A tryptophan sits in a loop at this antibody's binding site, with a run of strand residues on one side and more aromatic rings close by. It belongs to the target, a nitroreductase family deazaflavin-dependent oxidoreductase from Anaerolineae. Every structure and binding effect here is computed rather than measured.

The target: MEDRSEIPFLYLTTTGWKSGQPHQIEIWFTALEDCFYIIAERGEKTHWVQNVRRQPAITFRVGEQMFKGTARMVEAEQEPQLHRQIQALSEAKYGWGDGLVVELKPKQKV

The starting antibody Fv: VH: EVQLQESGPSLVKPSQTLSLTCSVTGDSVTSGMWNWIRKFPGNKLEYMGYIMLLGYTSYSPSLKSRISITRDTSKNQHYLQLNSVTSEDTATYYCASTISPYHRAMHYWGQGTTLTVSS VL: DIVMTQSHKFMSTSVGHRVSITCKASQDVSEYLAWYQQKPGQSPKLLIYWEDERATGVPDRFTGSGSGTDFTLTISNVQSEDLADYFCQQVFQGPYTFGGGTKLEIK

The two are predicted to dock like this:
Amino acid sequence: MEDRSEIPFLYLTTTGWKSGQPHQIEIWFTALEDCFYIIAERGEKTHWVQNVRRQPAITFRVGEQMFKGTARMVEAEQEPQLHRQIQALSEAKYGWGDGLVVELKPKQKV
Amino acid sequence: EVQLQESGPSLVKPSQTLSLTCSVTGDSVTSGMWNWIRKFPGNKLEYMGYIMLLGYTSYSPSLKSRISITRDTSKNQHYLQLNSVTSEDTATYYCASTISPYHRAMHYWGQGTTLTVSS
Amino acid sequence: DIVMTQSHKFMSTSVGHRVSITCKASQDVSEYLAWYQQKPGQSPKLLIYWEDERATGVPDRFTGSGSGTDFTLTISNVQSEDLADYFCQQVFQGPYTFGGGTKLEIK
């Protein structure tokens, strides 16, 4: 039986696509296997999505653990099963799961 | 349509605990974020904290030692408890909710209930 | 805590005019900014969320704009029923703090 974290927020640091400066956001997340997933309800309009597209190398924090890793979009047409699974996990955790799904793959603990 | 209504005493003595109820109709307290906000004399709004779907709570640091937000899903209610009150806790108290956890803006507000802390 | 500052506590205007209410955050809050209207004797009402999205039923004479730390609520063609207090709120990082408010008076 898997023990789900009661941690409600992930803190993502992206590189501002215009300024080059770090931008940290507080965002709701789910975990599946070795990865973390976040959802942009505004999709491509979302500032941090634009930052990630420019620079997919990111850092993020869950609880007290810091990670370096990469972000990628999870497209429903290319990965329909994963996309539905992440939406269902977010629906179960937060009561909402609609939007652009982004995978955060950790590469190293910091 | 979601409707919220605050209820509780209008007067509490200093050092006592204030206890307020938010009753929700038209939706369940199992979705979204369920928040407490207060408005002081002088028209300042203060965000107090929330409770959300899995029972996770978050409180303003200035209140963290005194505040508790709880819920009863069978009654579709959530509750504010504030311990050790002083006259500085005199305010109009609001419950408010979001329409989704990603939205976060307070889409629905209760009518508000004025609570005075006085000897 | 993120401090939200509304530099004008009071503003006065006339029916048909345009007014802009400003709000400044002590750090970048991205698009996670909301505006509320509170008429005398009423509860706050959401006007704008995600910086520039109007809530359902809000007239298009209310517009939001801004950039990370500096935000503006613009009311064009002001009406007499716009007499209210206006508050900004950041919903970027908890606690989700409010600005001090701006009271709009209609001549």
């Amino acid at each position: 039986m898997e023990d789900r974290s009661e941690i409600p927020f992930l803190y993502l640091t992206t590189t501002g696509w215009k300024s080059g400066q770090p931008h940290q956001i507080e965002i709701w997340f789910t975990a599946l296997e070795d990865c973390f997933y976040i959802i942009a309800e505004r999709g491509e309009k979302t500032h941090w999505v634009q930052n990630v597209r420019r620079q997919p190398a990111i850092t993020f924090r869950v609880g007290e653990q810091m990670f370096k890793g990469t972000a990628r979009m999870v497209e429903a047409e290319q990965e329909p099963q994963l996309h539905r699974q992440i939406q269902a996990l977010s629906e179960a955790k937060y009561g909402w799961g609609d939007g652009l799904v982004v995978e955060l793959k950790p590469k190293q603990k910091v | 349509e979601v409707q919220l209504q605050e209820s509780g005493p209008s007067l509490v003595k200093p050092s006592q605990t204030l206890s307020l109820t938010c009753s929700v109709t038209g939706d369940s307290v199992t979705s979204g974020m369920w928040n407490w906000i207060r408005k002081f004399p002088g028209n300042k709004l203060e965000y107090m904290g929330y409770i959300m779907l899995l029972g996770y709570t978050s409180y303003s640091p200035s209140l963290k030692s005194r505040i508790s937000i709880t819920r009863d899903t069978s009654k579709n209610q959530h509750y504010l408890q504030l311990n050790s009150v002083t006259s500085e806790d005199t305010a109009t108290y609001y419950c408010a909710s979001t329409i989704s956890p990603y939205h976060r803006a307070m889409h629905y507000w209760g009518q508000g209930t004025t609570l005075t802390v006085s000897s | 805590d993120i401090v939200m500052t509304q530099s004008h506590k009071f503003m006065s205007t006339s029916v048909g005019h345009r007014v802009s209410i400003t709000c400044k955050a002590s750090q970048d809050v991205s698009e996670y900014l909301a505006w509320y209207q509170q008429k005398p004797g009423q509860s706050p009402k959401l006007l704008i969320y995600w910086e520039d999205e109007r809530a359902t039923g809000v007239p298009d004479r209310f517009t939001g704009s801004g950039s990370g730390t500096d935000f503006t609520l613009t009311i064009s063609n002001v009406q007499s029923e716009d007499l209210a207090d206006y508050f900004c709120q950041q919903v970027f990082q908890g606690p989700y703090t409010f600005g001090g408010g701006t009271k709009l008076e209609i001549k």

Numbering is sequential along each chain. Antibody residues are marked heavy or light, and all others are the target's.

The first mutant pairs heavy p.Ser100Trp with light p.Gly94Tyr. The serine rests against Trp96, and the glycine grazes Glu26. With both introduced, predicted affinity holds steady, so the starting design remains the running best. The new tryptophan also meets Trp96, and the tyrosine's backbone hydrogen-bonds to Glu26. Heavy Tyr102 loses Ile39 and Trp96, perhaps cancelling any gain.

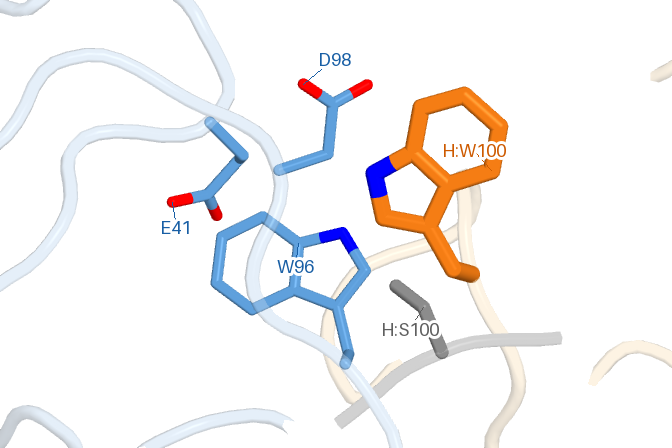
Heavy p.Ser100Trp near Glu41 and Trp96, with the old side chain gray, the new one orange and target residues blue. The close-ups each come from a single predicted structure, whose polar contacts are dashed; the discussion ignores those that don't recur across predictions.

Next come light p.Tyr32Phe and light p.Phe92Tyr, at positions that brush Trp48 and lie against Gln24 and Ile25, respectively. The pair appears neutral in the model. Light Phe32 finds no lasting partner, while light Tyr92 keeps the old packing and hydrogen-bonds to the Gln24 backbone, to no evident benefit.

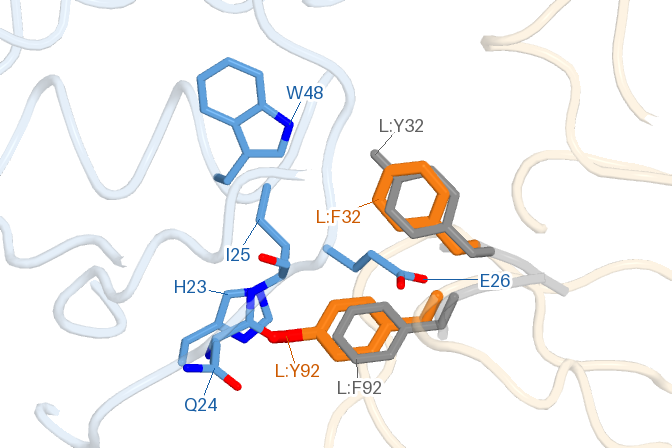
Light p.Phe92Tyr and p.Tyr32Phe with Gln24, Ile25 and Trp48.

Heavy p.Tyr56Ser, heavy p.Tyr102Asn and light p.Asp28Glu arrive together. Heavy Tyr56 touches Pro8; heavy Tyr102 contacts Ile39, Glu41 and Trp96 and hydrogen-bonds to Ser90; light Asp28 hydrogen-bonds to His23. The prediction classes this mutant as affinity-neutral. The serine skims Pro8 and the glutamate lets go of His23, but new hydrogen bonds may compensate: the asparagine's to the Ile39 backbone, and one between the backbones of heavy Gly32 and Tyr94.

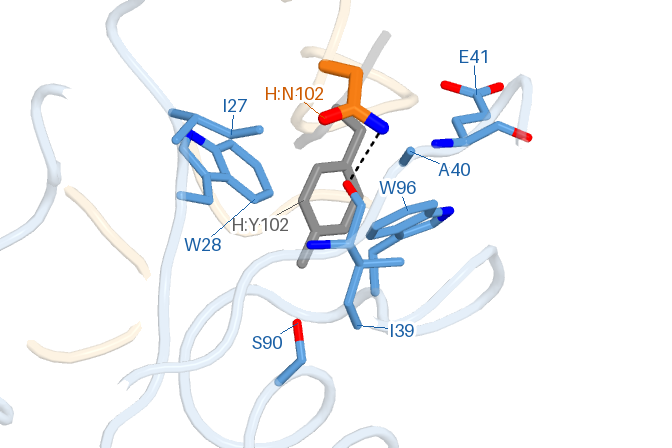
Heavy p.Tyr102Asn among Ile39, Glu41, Ser90 and Trp96.

Light p.Phe92Asn replaces the CDR-L3 ring lying against Gln24 and Ile25. It probably improves binding greatly, by the model's estimate, and becomes the running best. The asparagine retains Ile25, hydrogen-bonds to the Gln24 backbone and pairs its own backbone with that of Glu26. Light Tyr32 also gains a hydrogen bond to Trp48. A compact amide may let the loop settle against the target's strand more comfortably than a ring does.

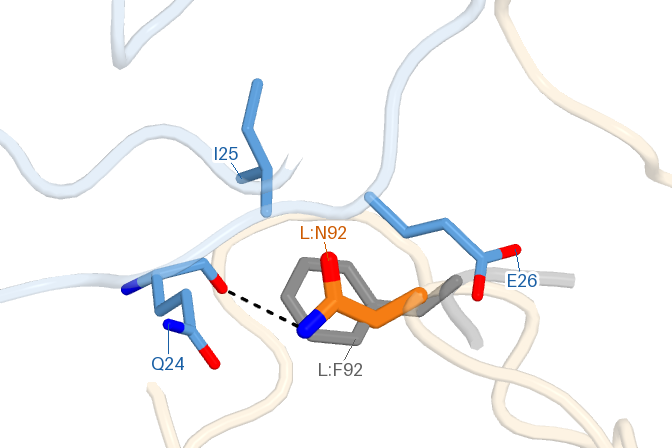
Light p.Phe92Asn beside Gln24, Ile25 and Glu26.

The next mutant combines heavy p.Tyr56Gly, light p.Tyr32Phe and light p.Gln93His. Heavy Tyr56 covers Pro8, light Tyr32 touches Ile25 and bonds to Trp48, and light Gln93 touches Tyr11 and bonds to Gln24. The computed call is weaker binding than the running best. The histidine preserves the glutamine's contacts, but the glycine loses Pro8 and the phenylalanine, lacking a hydroxyl, holds only Ile25. Those losses may add up, though none is tested alone.

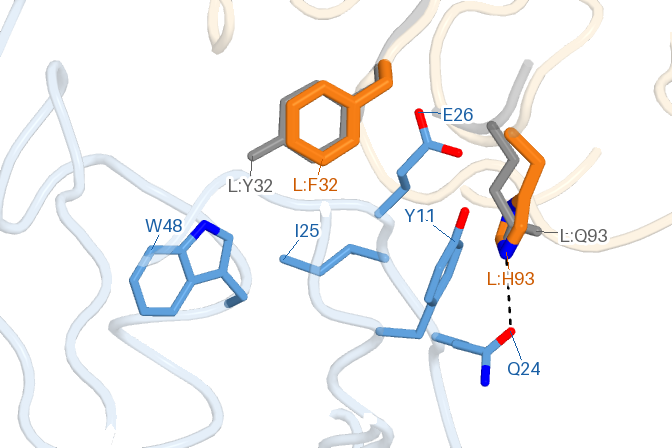
Light p.Gln93His and p.Tyr32Phe with Tyr11, Gln24, Ile25 and Trp48.

Light p.Tyr32His revisits the tyrosine beside Ile25 and Trp48, while light p.Glu53Ser replaces a salt-bridge partner of Arg42 and Lys45. With these introduced, modelled affinity stays level. The histidine keeps only Ile25, and the serine hardly reaches Arg42. Both the Trp48 bond and these salt bridges seem dispensable, so losing Trp48 is unlikely to explain the previous mutant by itself.

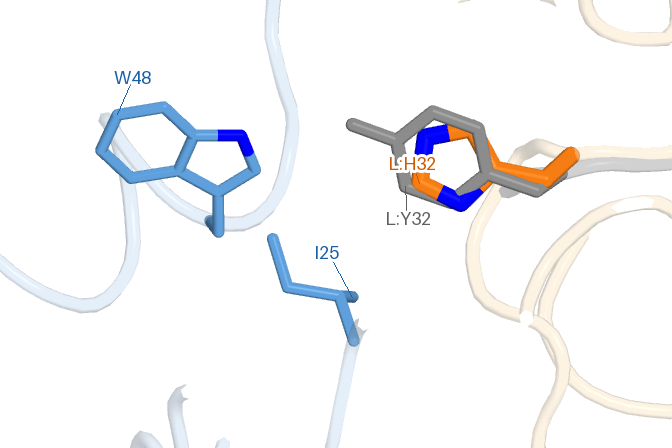
Light p.Tyr32His with Ile25 and Trp48.

Light p.Asp28Asn and light p.Glu31His remove acids from CDR-L1. The aspartate hydrogen-bonds to His23, and the glutamate lies against Thr46 and His47, bonding to the latter's backbone. In the model, the pair appears to compromise binding. Both hydrogen bonds disappear, although the asparagine still touches His23 and the histidine meets Arg42 and Thr46. Carboxylates may suit this histidine- and arginine-bearing patch better.

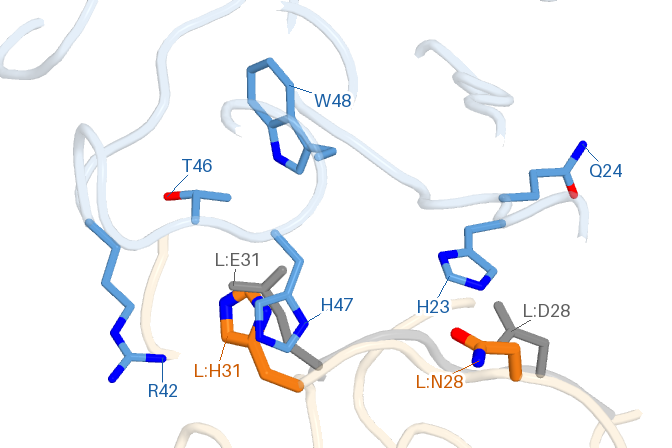
Light p.Glu31His and p.Asp28Asn with His23, Arg42, Thr46 and His47.

In the heavy chain, p.Met33Tyr, p.Leu53Arg and p.Pro101Arg change residues that touch Trp28, Tyr94, and both Trp28 and Trp96, respectively. The mutant is predicted to be affinity-enhancing, and all three mutations join the running best. Heavy Tyr33 contacts Phe9 and Trp28, hydrogen-bonding to the latter. Heavy Arg53 keeps Tyr94 and bonds to the backbone of Ala92 and Lys93, near a helix end where free carbonyls typically welcome a positive donor. Heavy Arg101 only skims Glu41 and Trp96, making the other two likelier contributors, though none is isolated.

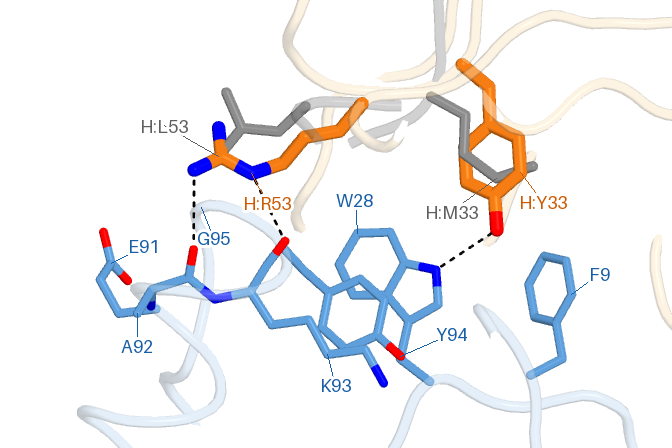
Heavy p.Leu53Arg and p.Met33Tyr with Phe9, Trp28, Ala92, Lys93 and Tyr94.

Heavy p.His103Ala shortens a CDR-H3 residue that grazes Glu41. It probably makes no difference to computed binding. The alanine grazes Glu41 too, suggesting that the imidazole contributes little.

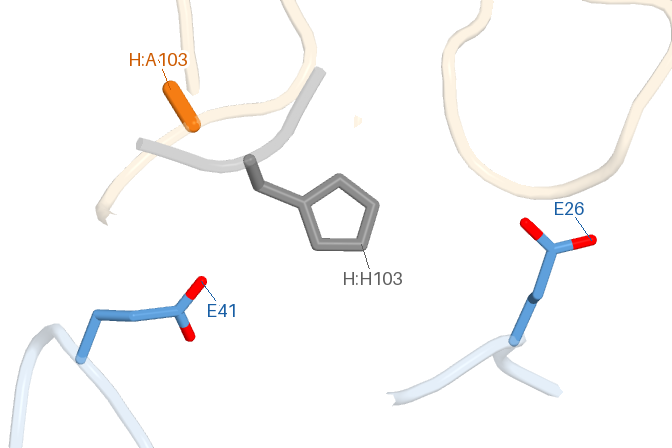
Heavy p.His103Ala near Glu26 and Glu41.

Light p.Asp52Ser changes an acid that forms a salt bridge with Arg42. The predicted call is unchanged relative to the running best. The serine has no stable contact, but neighbouring light Glu53 may be enough for that arginine, and a new hydrogen bond from heavy Ser100 to Glu41 may help.

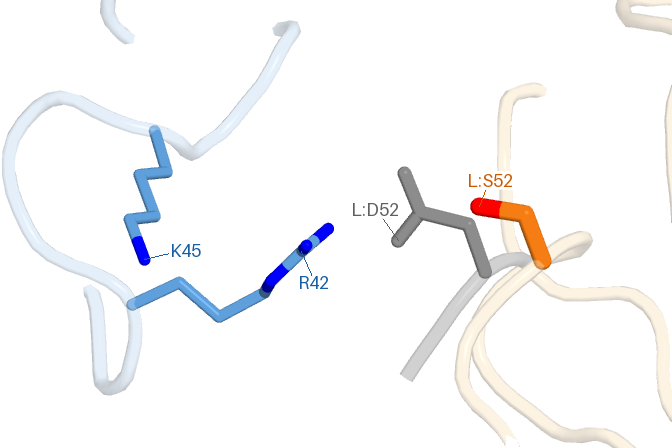
Light p.Asp52Ser with Arg42 and Lys45.

Heavy p.Tyr56Glu replaces a ring on Pro8 and Phe9, and light p.Asn92Asp alters the amide that touches Ile25 and bonds to the Gln24 backbone. With both introduced, predicted affinity falls sharply. The model cannot place the antibody reliably, so there are no contacts to read. Negative charge could be unwelcome on the greasy patch, beside Glu26, or both.

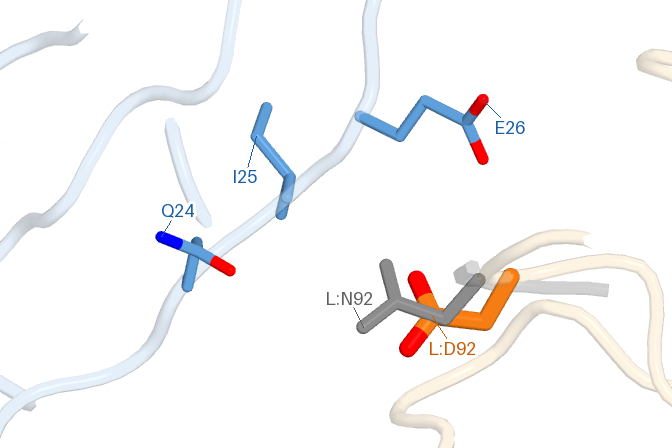
Light p.Asn92Asp with Gln24, Ile25 and Glu26.

Heavy p.Tyr33Leu, heavy p.Met52Tyr and light p.Asn92Lys follow. The tyrosine engages Phe9 and Trp28; the methionine touches Pro8, Phe9 and Tyr94; the asparagine meets Gln24 and Ile25. Together they appear to compromise modelled binding severely. The leucine loses Trp28, the new tyrosine gives up Phe9 while reaching Glu6 and the Lys93 backbone, and the lysine keeps Gln24 but loses Ile25. Disrupted aromatic packing and a long side chain at light 92 are both plausible causes.

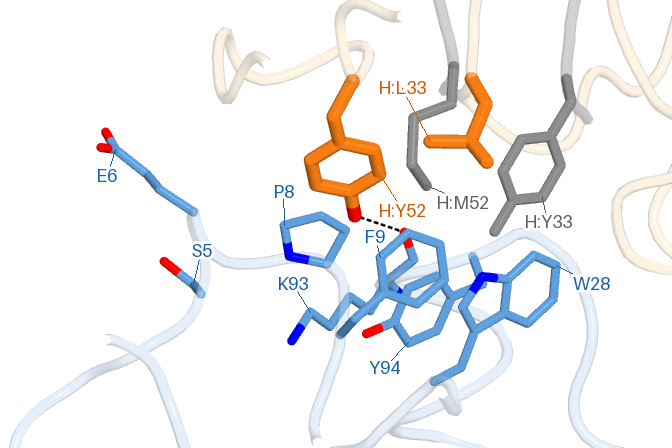
Heavy p.Met52Tyr and p.Tyr33Leu with Pro8, Phe9, Trp28, Lys93 and Tyr94.

Light p.Asn92Tyr changes only the residue facing Gln24 and Ile25. The prediction classes it as strongly affinity-reducing. The tyrosine touches both and still bonds to the Gln24 backbone, so the contacts do not explain the drop. It does fit the earlier resemblance between tyrosine and phenylalanine here: bulk may matter more than that bond.

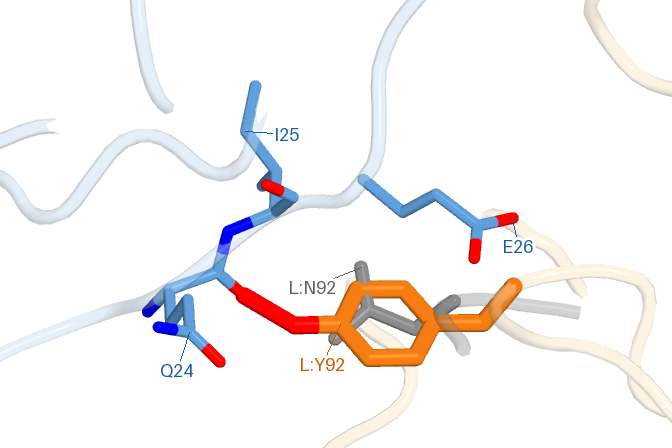
Light p.Asn92Tyr beside Gln24, Ile25 and Glu26.

Heavy p.Leu54Glu swaps a CDR-H2 leucine nestled against Pro8 and Lys93. It probably impairs binding, according to the model. The glutamate only brushes Lys93 and Tyr94, while heavy Arg53 loses Tyr94 and heavy Tyr56 loses Phe9. No salt bridge forms with the lysine, and the spot seems to prefer a nonpolar side chain.

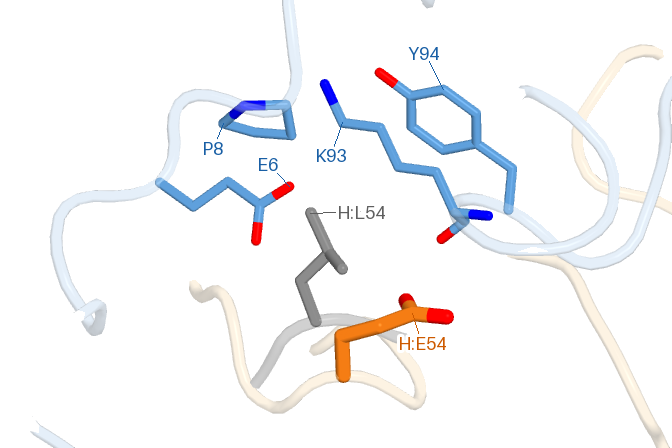
Heavy p.Leu54Glu among Glu6, Pro8, Lys93 and Tyr94.

Heavy p.Leu54Phe changes that same leucine, alongside heavy p.Arg101Pro and light p.Ser30Asn. The arginine skims Glu41 and Trp96, and the serine skims Ile25 and His47. Computed binding comes out about level with the running best. The phenylalanine shifts to Tyr94, the proline regains Trp28 and Trp96, and the asparagine bonds to the Gln24 backbone. These gains may balance the lost Pro8 packing and heavy Arg53's lost bond to Ala92.

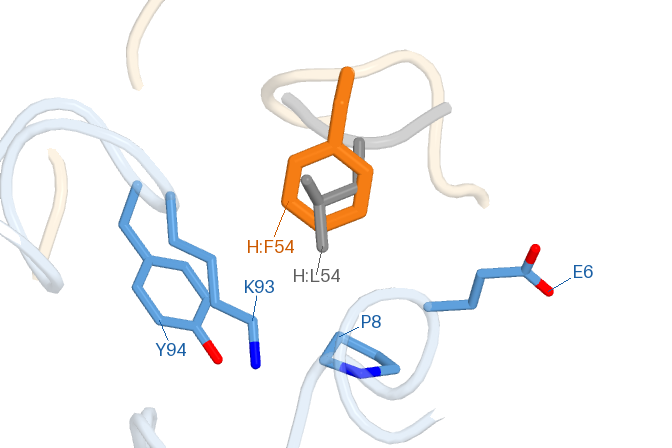
Heavy p.Leu54Phe with Pro8, Lys93 and Tyr94.

Heavy p.Arg101Ser and heavy p.Tyr102His alter adjacent CDR-H3 residues. The arginine sits loosely by Glu41 and Trp96, and the tyrosine makes a backbone hydrogen bond to Glu41. With the pair introduced, predicted affinity rises, giving a new running best. The serine bonds to Glu41 and touches Trp96, while the histidine tucks against Ile27, Trp28 and Trp96. Heavy Met52 regains Trp28, though light Asn92 loses Ile25. The smaller residues may fit better together, but the credit cannot be divided.

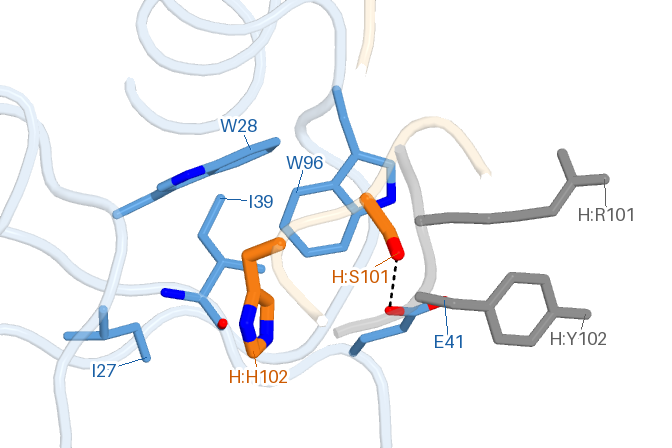
Heavy p.Tyr102His and p.Arg101Ser with Ile27, Trp28, Glu41 and Trp96, the old binder overlaid on the new pose.

That mutant is the overall best, with a confidently modelled interface and far better predicted binding than the start. It carries heavy p.Met33Tyr, p.Leu53Arg, p.Pro101Ser and p.Tyr102His, plus light p.Phe92Asn.

Its sequence: VH: EVQLQESGPSLVKPSQTLSLTCSVTGDSVTSGYWNWIRKFPGNKLEYMGYIMRLGYTSYSPSLKSRISITRDTSKNQHYLQLNSVTSEDTATYYCASTISSHHRAMHYWGQGTTLTVSS VL: DIVMTQSHKFMSTSVGHRVSITCKASQDVSEYLAWYQQKPGQSPKLLIYWEDERATGVPDRFTGSGSGTDFTLTISNVQSEDLADYFCQQVNQGPYTFGGGTKLEIK

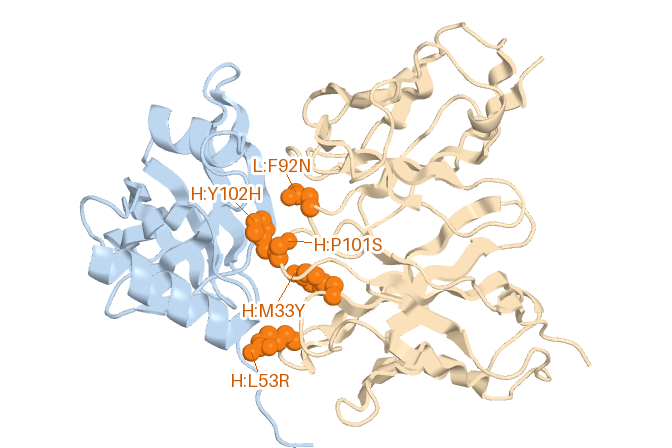
The final complex, with the target pale blue, the binder pale orange and side chains that differ from the start as orange spheres.

Most clearly, the predictions favor a small, neutral amide at light 92, against the strand from Gln24 to Glu26. Around Phe9, Trp28, Tyr94 and Trp96, they favor ring packing combined with hydrogen bonds: tyrosine at heavy 33 with arginine at heavy 53, and serine at heavy 101 with histidine at heavy 102, each supported only as part of a group. They also favor a nonpolar residue at heavy 54 and keeping the acid pair at light 28 and 31. Heavy Arg104 and light Tyr96 hold Glu26 in both the starting and final designs, but go untested.

Heavy 103 and the individual acids at light 52 and 53 look forgiving. The predictions argue against aromatic rings at light 92 and glutamate at heavy 54 and, less directly, against charge at light 92 or an acid at heavy 56.